# A nanobody against a transcription-repair-coupling factor domain

A glutamate on one of the target's helices sat amid the nanobody's first two binding loops, with a tyrosine and a serine hydrogen-bonded to it. The target was a transcription-repair-coupling factor C-terminal domain-containing protein from an unclassified Mesorhizobium, possibly just one domain of it.

Target sequence: MLTAAARFHELGLDEHMKERGDDRSISEPAINLEFSGAFPSDYVPDATVRLNLYSRLQRFERAAEIDAFADELEDRFGAPPPETIMLIELARLKQAAAGAGIVRIGAGPAAIAIELAKLDSKLLARLQKHPDCSPREDRVIFKIATTPGPGRLRAARKLVDLCRAATT

Starting nanobody: EVQLQASGGGLVQPGGSLRLSCAASGITISSYYMSWYRQAPGKQREVVATISRRGKTRYQDSVEGRFTISRDMAKNTVYLQMNSLKPEDTAVYFCNAYDLRGGSEEYWGQGTQVTVSS

Predicted starting complex, target first:
């Protein structure tokens, strides 16, 4: 039987195996998909403004805050480029994960791992219907091949939504 | 079923103009970021123009001032007016719809060929 560490390595999740003991938080889920987005300088030219925008985006906890922020960006800078859309979508993923009781999401080339604060029997039964699902007491590993970028984000979001449906 | 039907491509001389159309069904275009992408032979697909849900636009530097993205809500159609066309604009052009919310849905239309040659 493979240990969790060996299993993560086999599935290409090595960078997501850091210890997460007391740092687990429903309000601040840790999301690492091995990619990120940006406010490019040709969209937001002032570096100080970019730093402020990153700081604000990191702190949002509700969908309405992210929606208002996206509207603000459009008003100030025009339609966002793909990199900025990715930043906004990552913030939405973080917010959705918090609402689903998820404390960590990690993704690599072969799998997405979701750590839940609580994995009750109803949620477990639903998740076990999903292909290539490997549930544990507080973790679920989904064997899904992805590359960094929008496809991985979409895959992660669908799995978060699956978890979220059980808690509402 | 969502469909994005791109049309209006063709062969045109340098300096000429074309208007591309993307008729959408199964979605309401005002609920999506609508974009035109292009792909030249041997190159990666790249975004050319985007119109946001609120009507704000953005253009790739190489086409700004020459191309205009617009939409007609009554016809549920997005347009790309291409003026002052250059040989380097030769590509297959694709319509794209992206929902920043909900399930993060993305839809692609069939490509329409634009060829600029003398």
């Amino acid at each position: 039987m493979l240990t969790a560490a060996a299993r993560f390595h086999e599935l290409g999740l090595d960078e997501h195996m850091k210890e997460r003991g007391d740092d687990r938080s429903i309000s601040e889920p840790a999301i690492n998909l091995e990619f990120s987005g940006a406010f490019p300088s040709d969209y937001v030219p002032d570096a100080t403004v970019r730093l402020n925008l990153y700081s604000r985006l990191q702190r949002f906890e509700r969908a309405a805050e992210i929606d208002a922020f996206a509207d603000e960006l459009e008003d100030r800078f025009g339609a966002p480029p793909p990199e900025t859309i990715m930043l906004i979508e990552l913030a939405r993923l973080k917010q959705a994960a918090a609402g689903a009781g998820i404390v960590r999401i990690g993704a690599g080339p072969a799998a997405i791992a979701i750590e839940l604060a609580k994995l009750d029997s109803k949620l477990l039964a639903r998740l076990q219907k999903h292909p290539d699902c490997s549930p544990r007491e507080d973790r679920v590993i989904f064997k899904i091949a992805t590359t960094p970028g929008p496809g991985r984000l979409r895959a992660a979001r669908k799995l978060v939504d699956l978890c979220r449906a059980a808690t509402t | 079923e969502v469909q994005l039907q791109a049309s209006g491509g063709g062969l045109v001389q340098p300096g000429g103009s074309l208007r591309l159309s993307c008729a959408a069904s199964g979605i309401t275009i005002s609920s999506y970021y609508m974009s035109w992408y292009r792909q030249a032979p041997g190159k990666q697909r790249e975004v050319v123009a985007t119109i946001s849900r609120r009507g704000k636009t953005r253009y790739q530097d190489s086409v700004e001032g020459r191309f205009t993205i617009s939409r007609d809500m009554a016809k549920n159609t997005v347009y790309l007016q291409m003026n002052s066309l250059k040989p380097e604009d030769t590509a297959v052009y694709f319509c794209n719809a992206y929902d920043l919310r909900g399930g993060s849905e993305e839809y692609w239309g069939q490509g329409t060929q634009v060829t600029v040659s003398s």

That glutamate was E74. Near it lay a proline-containing loop, G78 to P81, followed by a helix bearing I85, E89 and R92. All structures were predictions, and every effect on binding was computed from them rather than measured.

Each trial was compared with the reference, the best design up to that point. Mutated residues belong to the nanobody and their contact partners to the target. Numbering is sequential along each chain, not an antibody scheme.

## Trial 1: R54→S and R58→Y

In CDR2, R54 formed a salt bridge with D75 and hydrogen-bonded to the D71 backbone. R58 paired with D42 and lay against Y43, A79 and P81. The double mutant ranked worse and could not be placed reliably. Removing positive charge opposite these aspartates may have been costly, though the mutations were not separated.

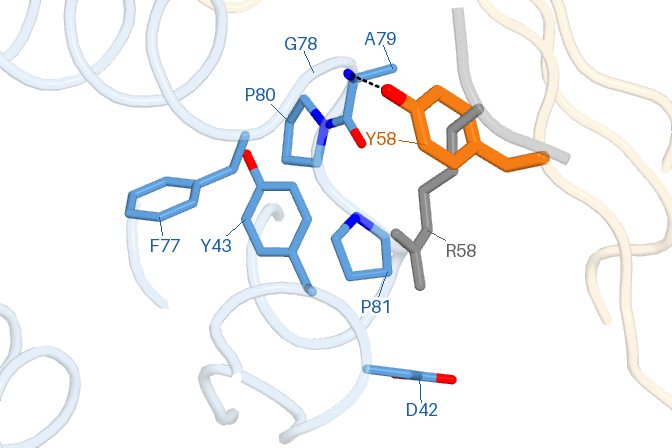
R58→Y near target D42, Y43 and F77 to P81, with the old side chain gray, the new one orange and target residues blue. In every panel, a dashed line is a polar contact in that particular model; the text goes by what most predictions agree on, which may be fewer bonds.

## Trial 2: R54→N

Here R54, the partner of D71 and D75, was changed alone. The variant ranked about level with the reference and was not kept. Asparagine hydrogen-bonded to D75 and, through backbone, to E74, while the binder's R53 and K56 gained hydrogen bonds nearby. These neutral contacts apparently made up for the salt bridge.

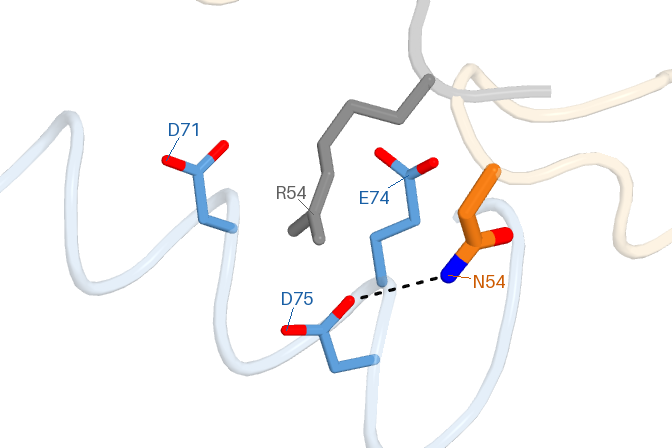
R54→N beside target D71, E74 and D75.

## Trial 3: R54→E and L100→M

R54 faced D71 and D75, while L100 in CDR3 rested on I85, I88 and E89, with a backbone hydrogen bond to R92. The pair was computed to be unfavorable, leaving the binding mode uncertain. A glutamate among carboxylates would be expected to suffer repulsion, but methionine may also have contributed.

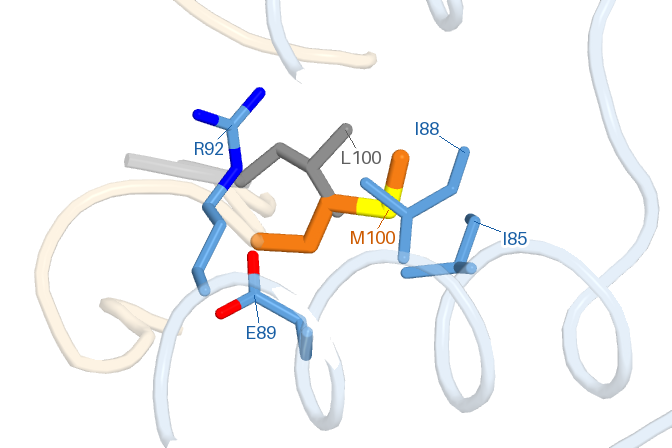
L100→M laid onto the reference pose, near target I85, I88, E89 and R92.

## Trial 4: S52→R

S52 in CDR2 sat against E74 and hydrogen-bonded to it. Arginine ranked worse, and no dependable complex emerged. Its charge should suit a glutamate, so the likelier problem was too little room.

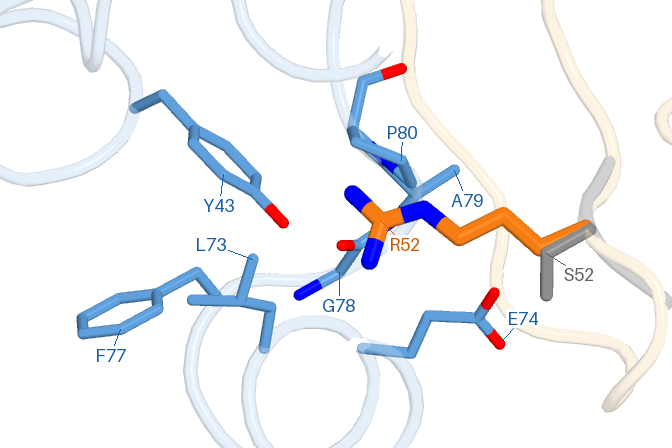
S52→R laid onto the reference pose, near target Y43, L73, E74 and F77 to P80.

## Trial 5: R54→N, L100→D and G103→N

R54 engaged D71 and D75, L100 covered I85, I88 and E89, and G103 in CDR3 had no consistent partner. This combination ranked far better and became the reference.

N54 hydrogen-bonded to E74, and N103 only brushed R154 and D161. D100 kept the backbone bond to R92 and added a salt bridge to it, despite lying near the like-charged E89. Since R54→N alone had been neutral, the gain probably involved CDR3, though neither mutation there was isolated.

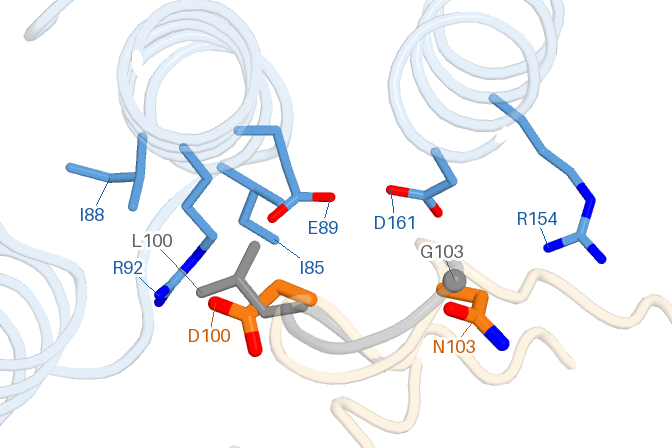
L100→D and G103→N near target I85, I88, E89, R92, R154 and D161.

## Trial 6: S52→L and S104→Y

S52 hydrogen-bonded to E74 and touched A79. S104 in CDR3 hydrogen-bonded to E89 and, through backbone, to R154. Replacing both was computed to be strongly unfavorable, with no trustworthy pose. Either larger side chain could have crowded a close approach to the target.

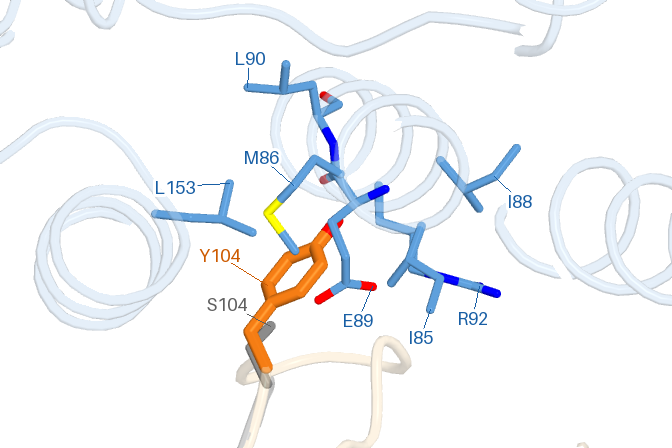
S104→Y laid onto the reference pose, near target I85, M86, I88 to L90, R92 and L153.

## Trial 7: D100→Q and S104→E

D100 held the salt bridge to R92, and S104 the hydrogen bond to E89. The variant ranked far worse, its placement unresolved. Glutamine gave up the charge pairing, while glutamate probably put a longer, negative side chain against E89. Either could have been responsible.

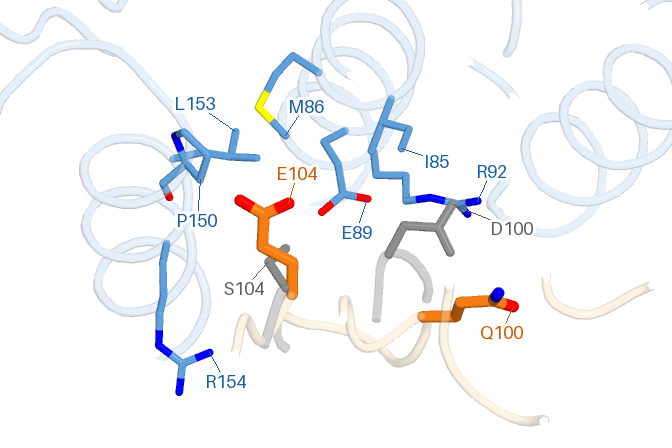
D100→Q and S104→E laid onto the reference pose, with target E89, R92 and R154 among the residues drawn.

## Trial 8: R58→I and R101→H

R58 paired with D42 and lay along Y43, A79 and P81, while R101 in CDR3 formed salt bridges with D67 and D71. The computed effect was strongly unfavorable, and the prediction settled on no convincing complex. Isoleucine and a mostly neutral histidine would poorly replace those charge pairs. As in trial 1, the loss of R58 was not tested alone.

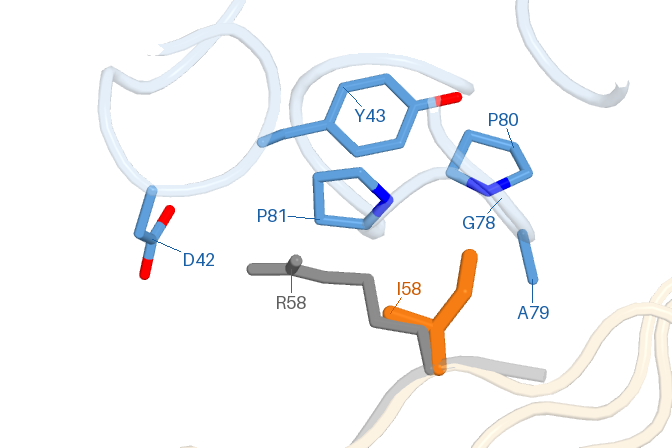
R58→I laid onto the reference pose, near target D42, Y43 and G78 to P81.

## Trial 9: Y98→M and R101→K

Y98 in CDR3 leaned on I85, M86 and E89 and hydrogen-bonded to E89. R101 reached D67 and D71 but also lay near the positive R92. These mutations ranked better, and both were carried forward.

M98 retained the nonpolar contacts with I85 and M86, and K101 still paired with D67. The binder's K101 and G102 now made backbone hydrogen bonds to E89. Slimmer side chains may have let the loop settle against that glutamate.

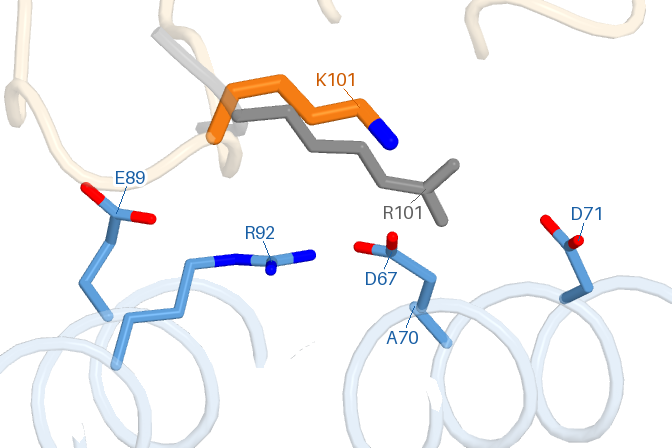
R101→K near target D67, A70, D71, E89 and R92.

## Trial 10: N103→Y

N103 only grazed E89 and R154. Tyrosine was computed to be unfavorable. Its ring did reach R157, but the binder's D100 came close to the target's E74, suggesting that the loop had shifted into a repulsive contact.

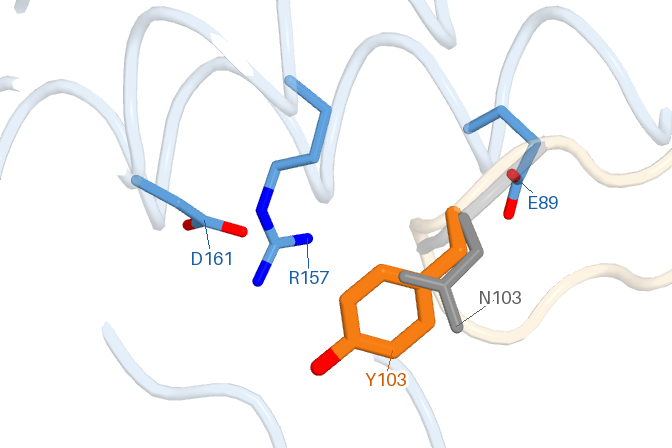
N103→Y near target E89, R157 and D161.

## Trial 11: N54→R and T57→Y

N54 hydrogen-bonded to E74, and T57 in CDR2 made only glancing contact with A79. Together the mutations ranked better, giving a new reference.

The restored R54 formed salt bridges with D71 and D75. Y57 made a main-chain-to-main-chain hydrogen bond with A79, and the binder's R58 regained Y43. Any benefit from the tyrosine ring was probably indirect, and its share cannot be separated from the arginine's.

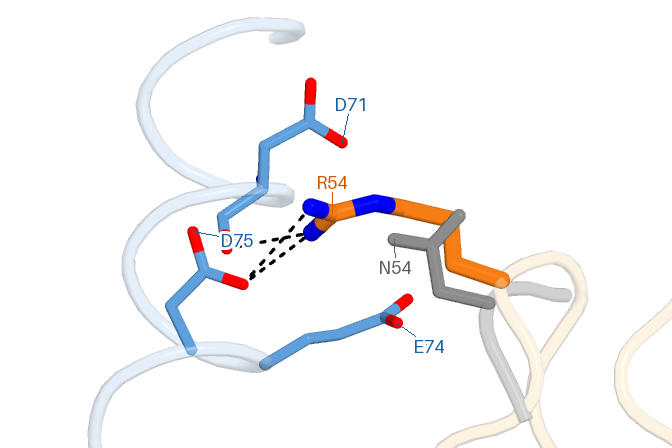
N54→R beside target D71, E74 and D75.

## Trial 12: Y33→N and D99→N

Y33 in CDR1 hydrogen-bonded to E74 and also contacted P80 and I85. D99 in CDR3 sat near the like-charged E89. The ranking was essentially unchanged, so the reference stayed. N33 touched only I85, and N99 skimmed I85 and E89. Relief of repulsion may have offset the lost tyrosine contacts, or neither change mattered much.

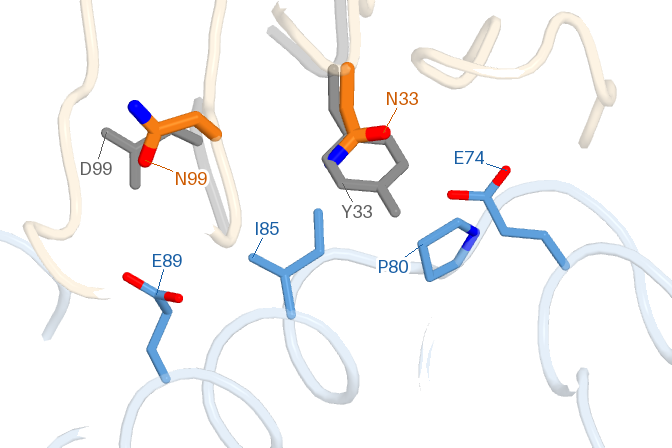
Y33→N and D99→N near target E74, P80, I85 and E89.

## Trial 13: S104→G

S104 hydrogen-bonded to E89 through both side chain and backbone, and pressed against P150, L153 and R154. Glycine was computed to be favorable and was adopted.

Only the backbone bond to E89 remained, and the binder's E105 lost a salt bridge to R154, so the contacts do not explain the gain. Glycine may have eased crowding or backbone strain, which would fit the setbacks in variants carrying tyrosine or glutamate here.

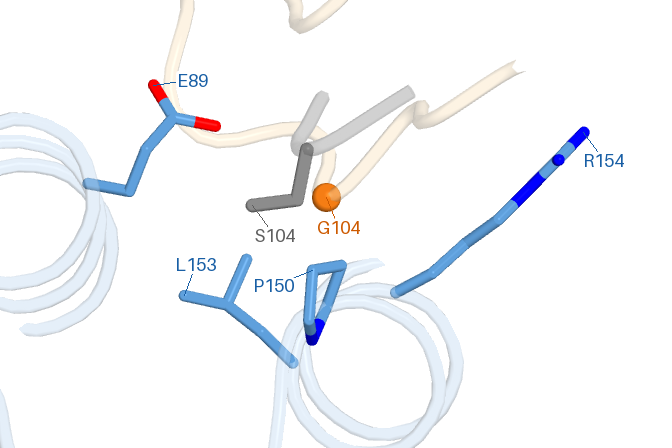
S104→G near target E89, P150, L153 and R154.

## Trial 14: D99→W

D99 still lay close to E89. With tryptophan, the design ranked worse. The repulsion was gone and the binder's K101 regained a salt bridge to D67, but the indole scarcely met the target and the binder's G104 lost its backbone bond to E89. The bulk probably disturbed the loop.

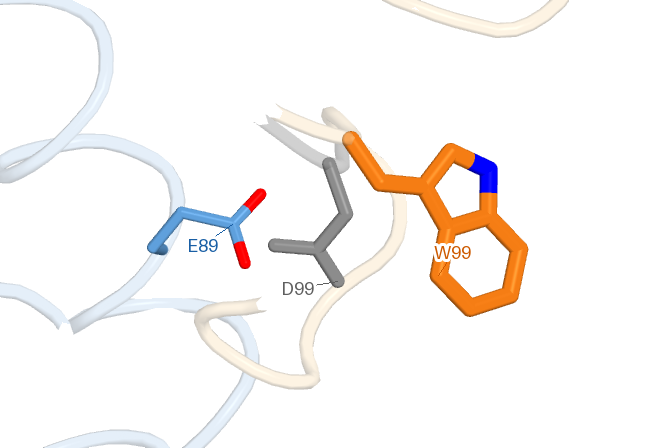
D99→W beside target E89.

## Trial 15: Y33→V and G102→A

Y33 contacted E74, P80 and I85, while G102 in CDR3 made backbone hydrogen bonds to E89 and R157. This variant ranked far worse and lacked a credible pose. Losing Y33 had been tolerated in trial 12, which casts suspicion on alanine, whose methyl group might obstruct a tight turn. Valine could still have been at fault.

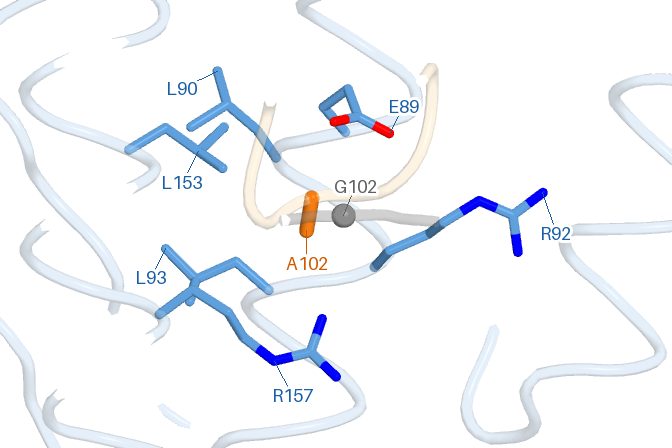
G102→A laid onto the reference pose, near target E89, L90, R92, L93, L153 and R157.

## Trial 16: D100→Y and N103→E

By now D100 made only a backbone bond to R92, and N103 lightly touched E89, L153, R154 and R157. The mutations were computed to be unfavorable. Y100 kept that bond and reached A70 and the D67 backbone, while E103 stayed peripheral. The binder's K101 and G104, however, lost their backbone bonds to E89, probably outweighing the additions.

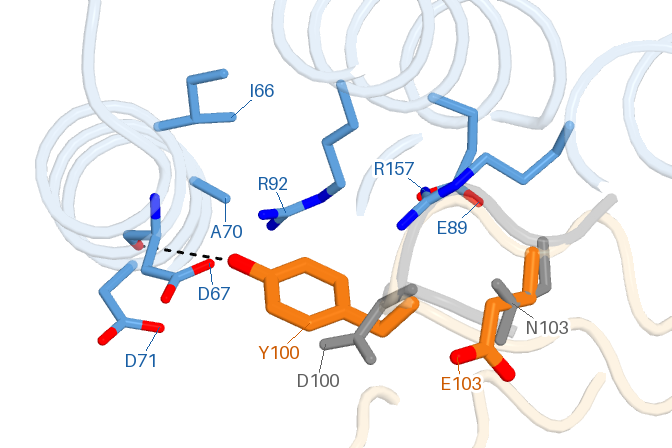
D100→Y and N103→E near target I66, D67, A70, D71, E89, R92 and R157.

## The best design

The design from trial 13 ranked far better than the start and had a confidently predicted interface. It carried T57→Y, Y98→M, L100→D, R101→K, G103→N and S104→G, with position 54 back at arginine.

Final nanobody: EVQLQASGGGLVQPGGSLRLSCAASGITISSYYMSWYRQAPGKQREVVATISRRGKYRYQDSVEGRFTISRDMAKNTVYLQMNSLKPEDTAVYFCNAMDDKGNGEEYWGQGTQVTVSS

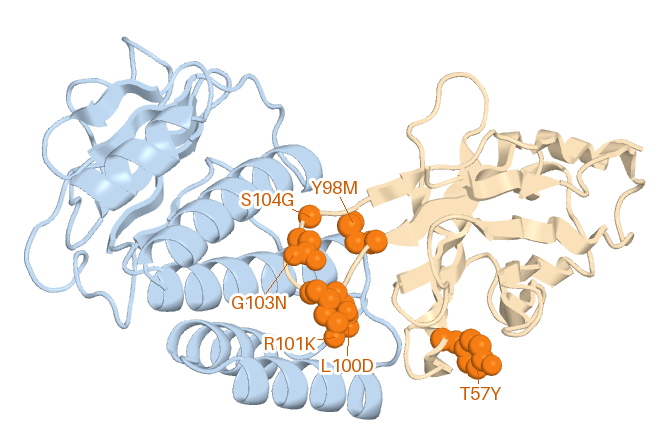
The final complex, target pale blue and binder pale orange, with side chains that differ from the start as orange spheres.

## What this target wants

On the CDR2 side, the predictions favor positive side chains facing the target's acids: R54 toward D71 and D75, and R58 toward D42, although asparagine could substitute at 54. They favor the small, polar S52 against E74. The binder's Y33, V47, T50 and Y57 complete the contact with the target's A79 to P82 stretch, though Y33 was replaceable in one pairing.

In CDR3, they favor backbone contacts over bulk. The binder's K101, G102 and G104 made backbone hydrogen bonds to E89, with K101 and G102 also reaching R157, and D100 bonded likewise to R92. Glycine suited 102 and 104, short polar residues suited 100 and 103, and methionine at 98 offered a flexible nonpolar contact, ultimately with P150.

The predictions argue against large side chains at binder positions 52 and 104, aromatic rings at 99, 100 and 103, glutamate at 54 or 104, and giving up the positive charges at 58 and 101. Several of these warnings rest on paired mutations, so the evidence is firmest against arginine at 52, tryptophan at 99 and tyrosine at 103, each tested alone.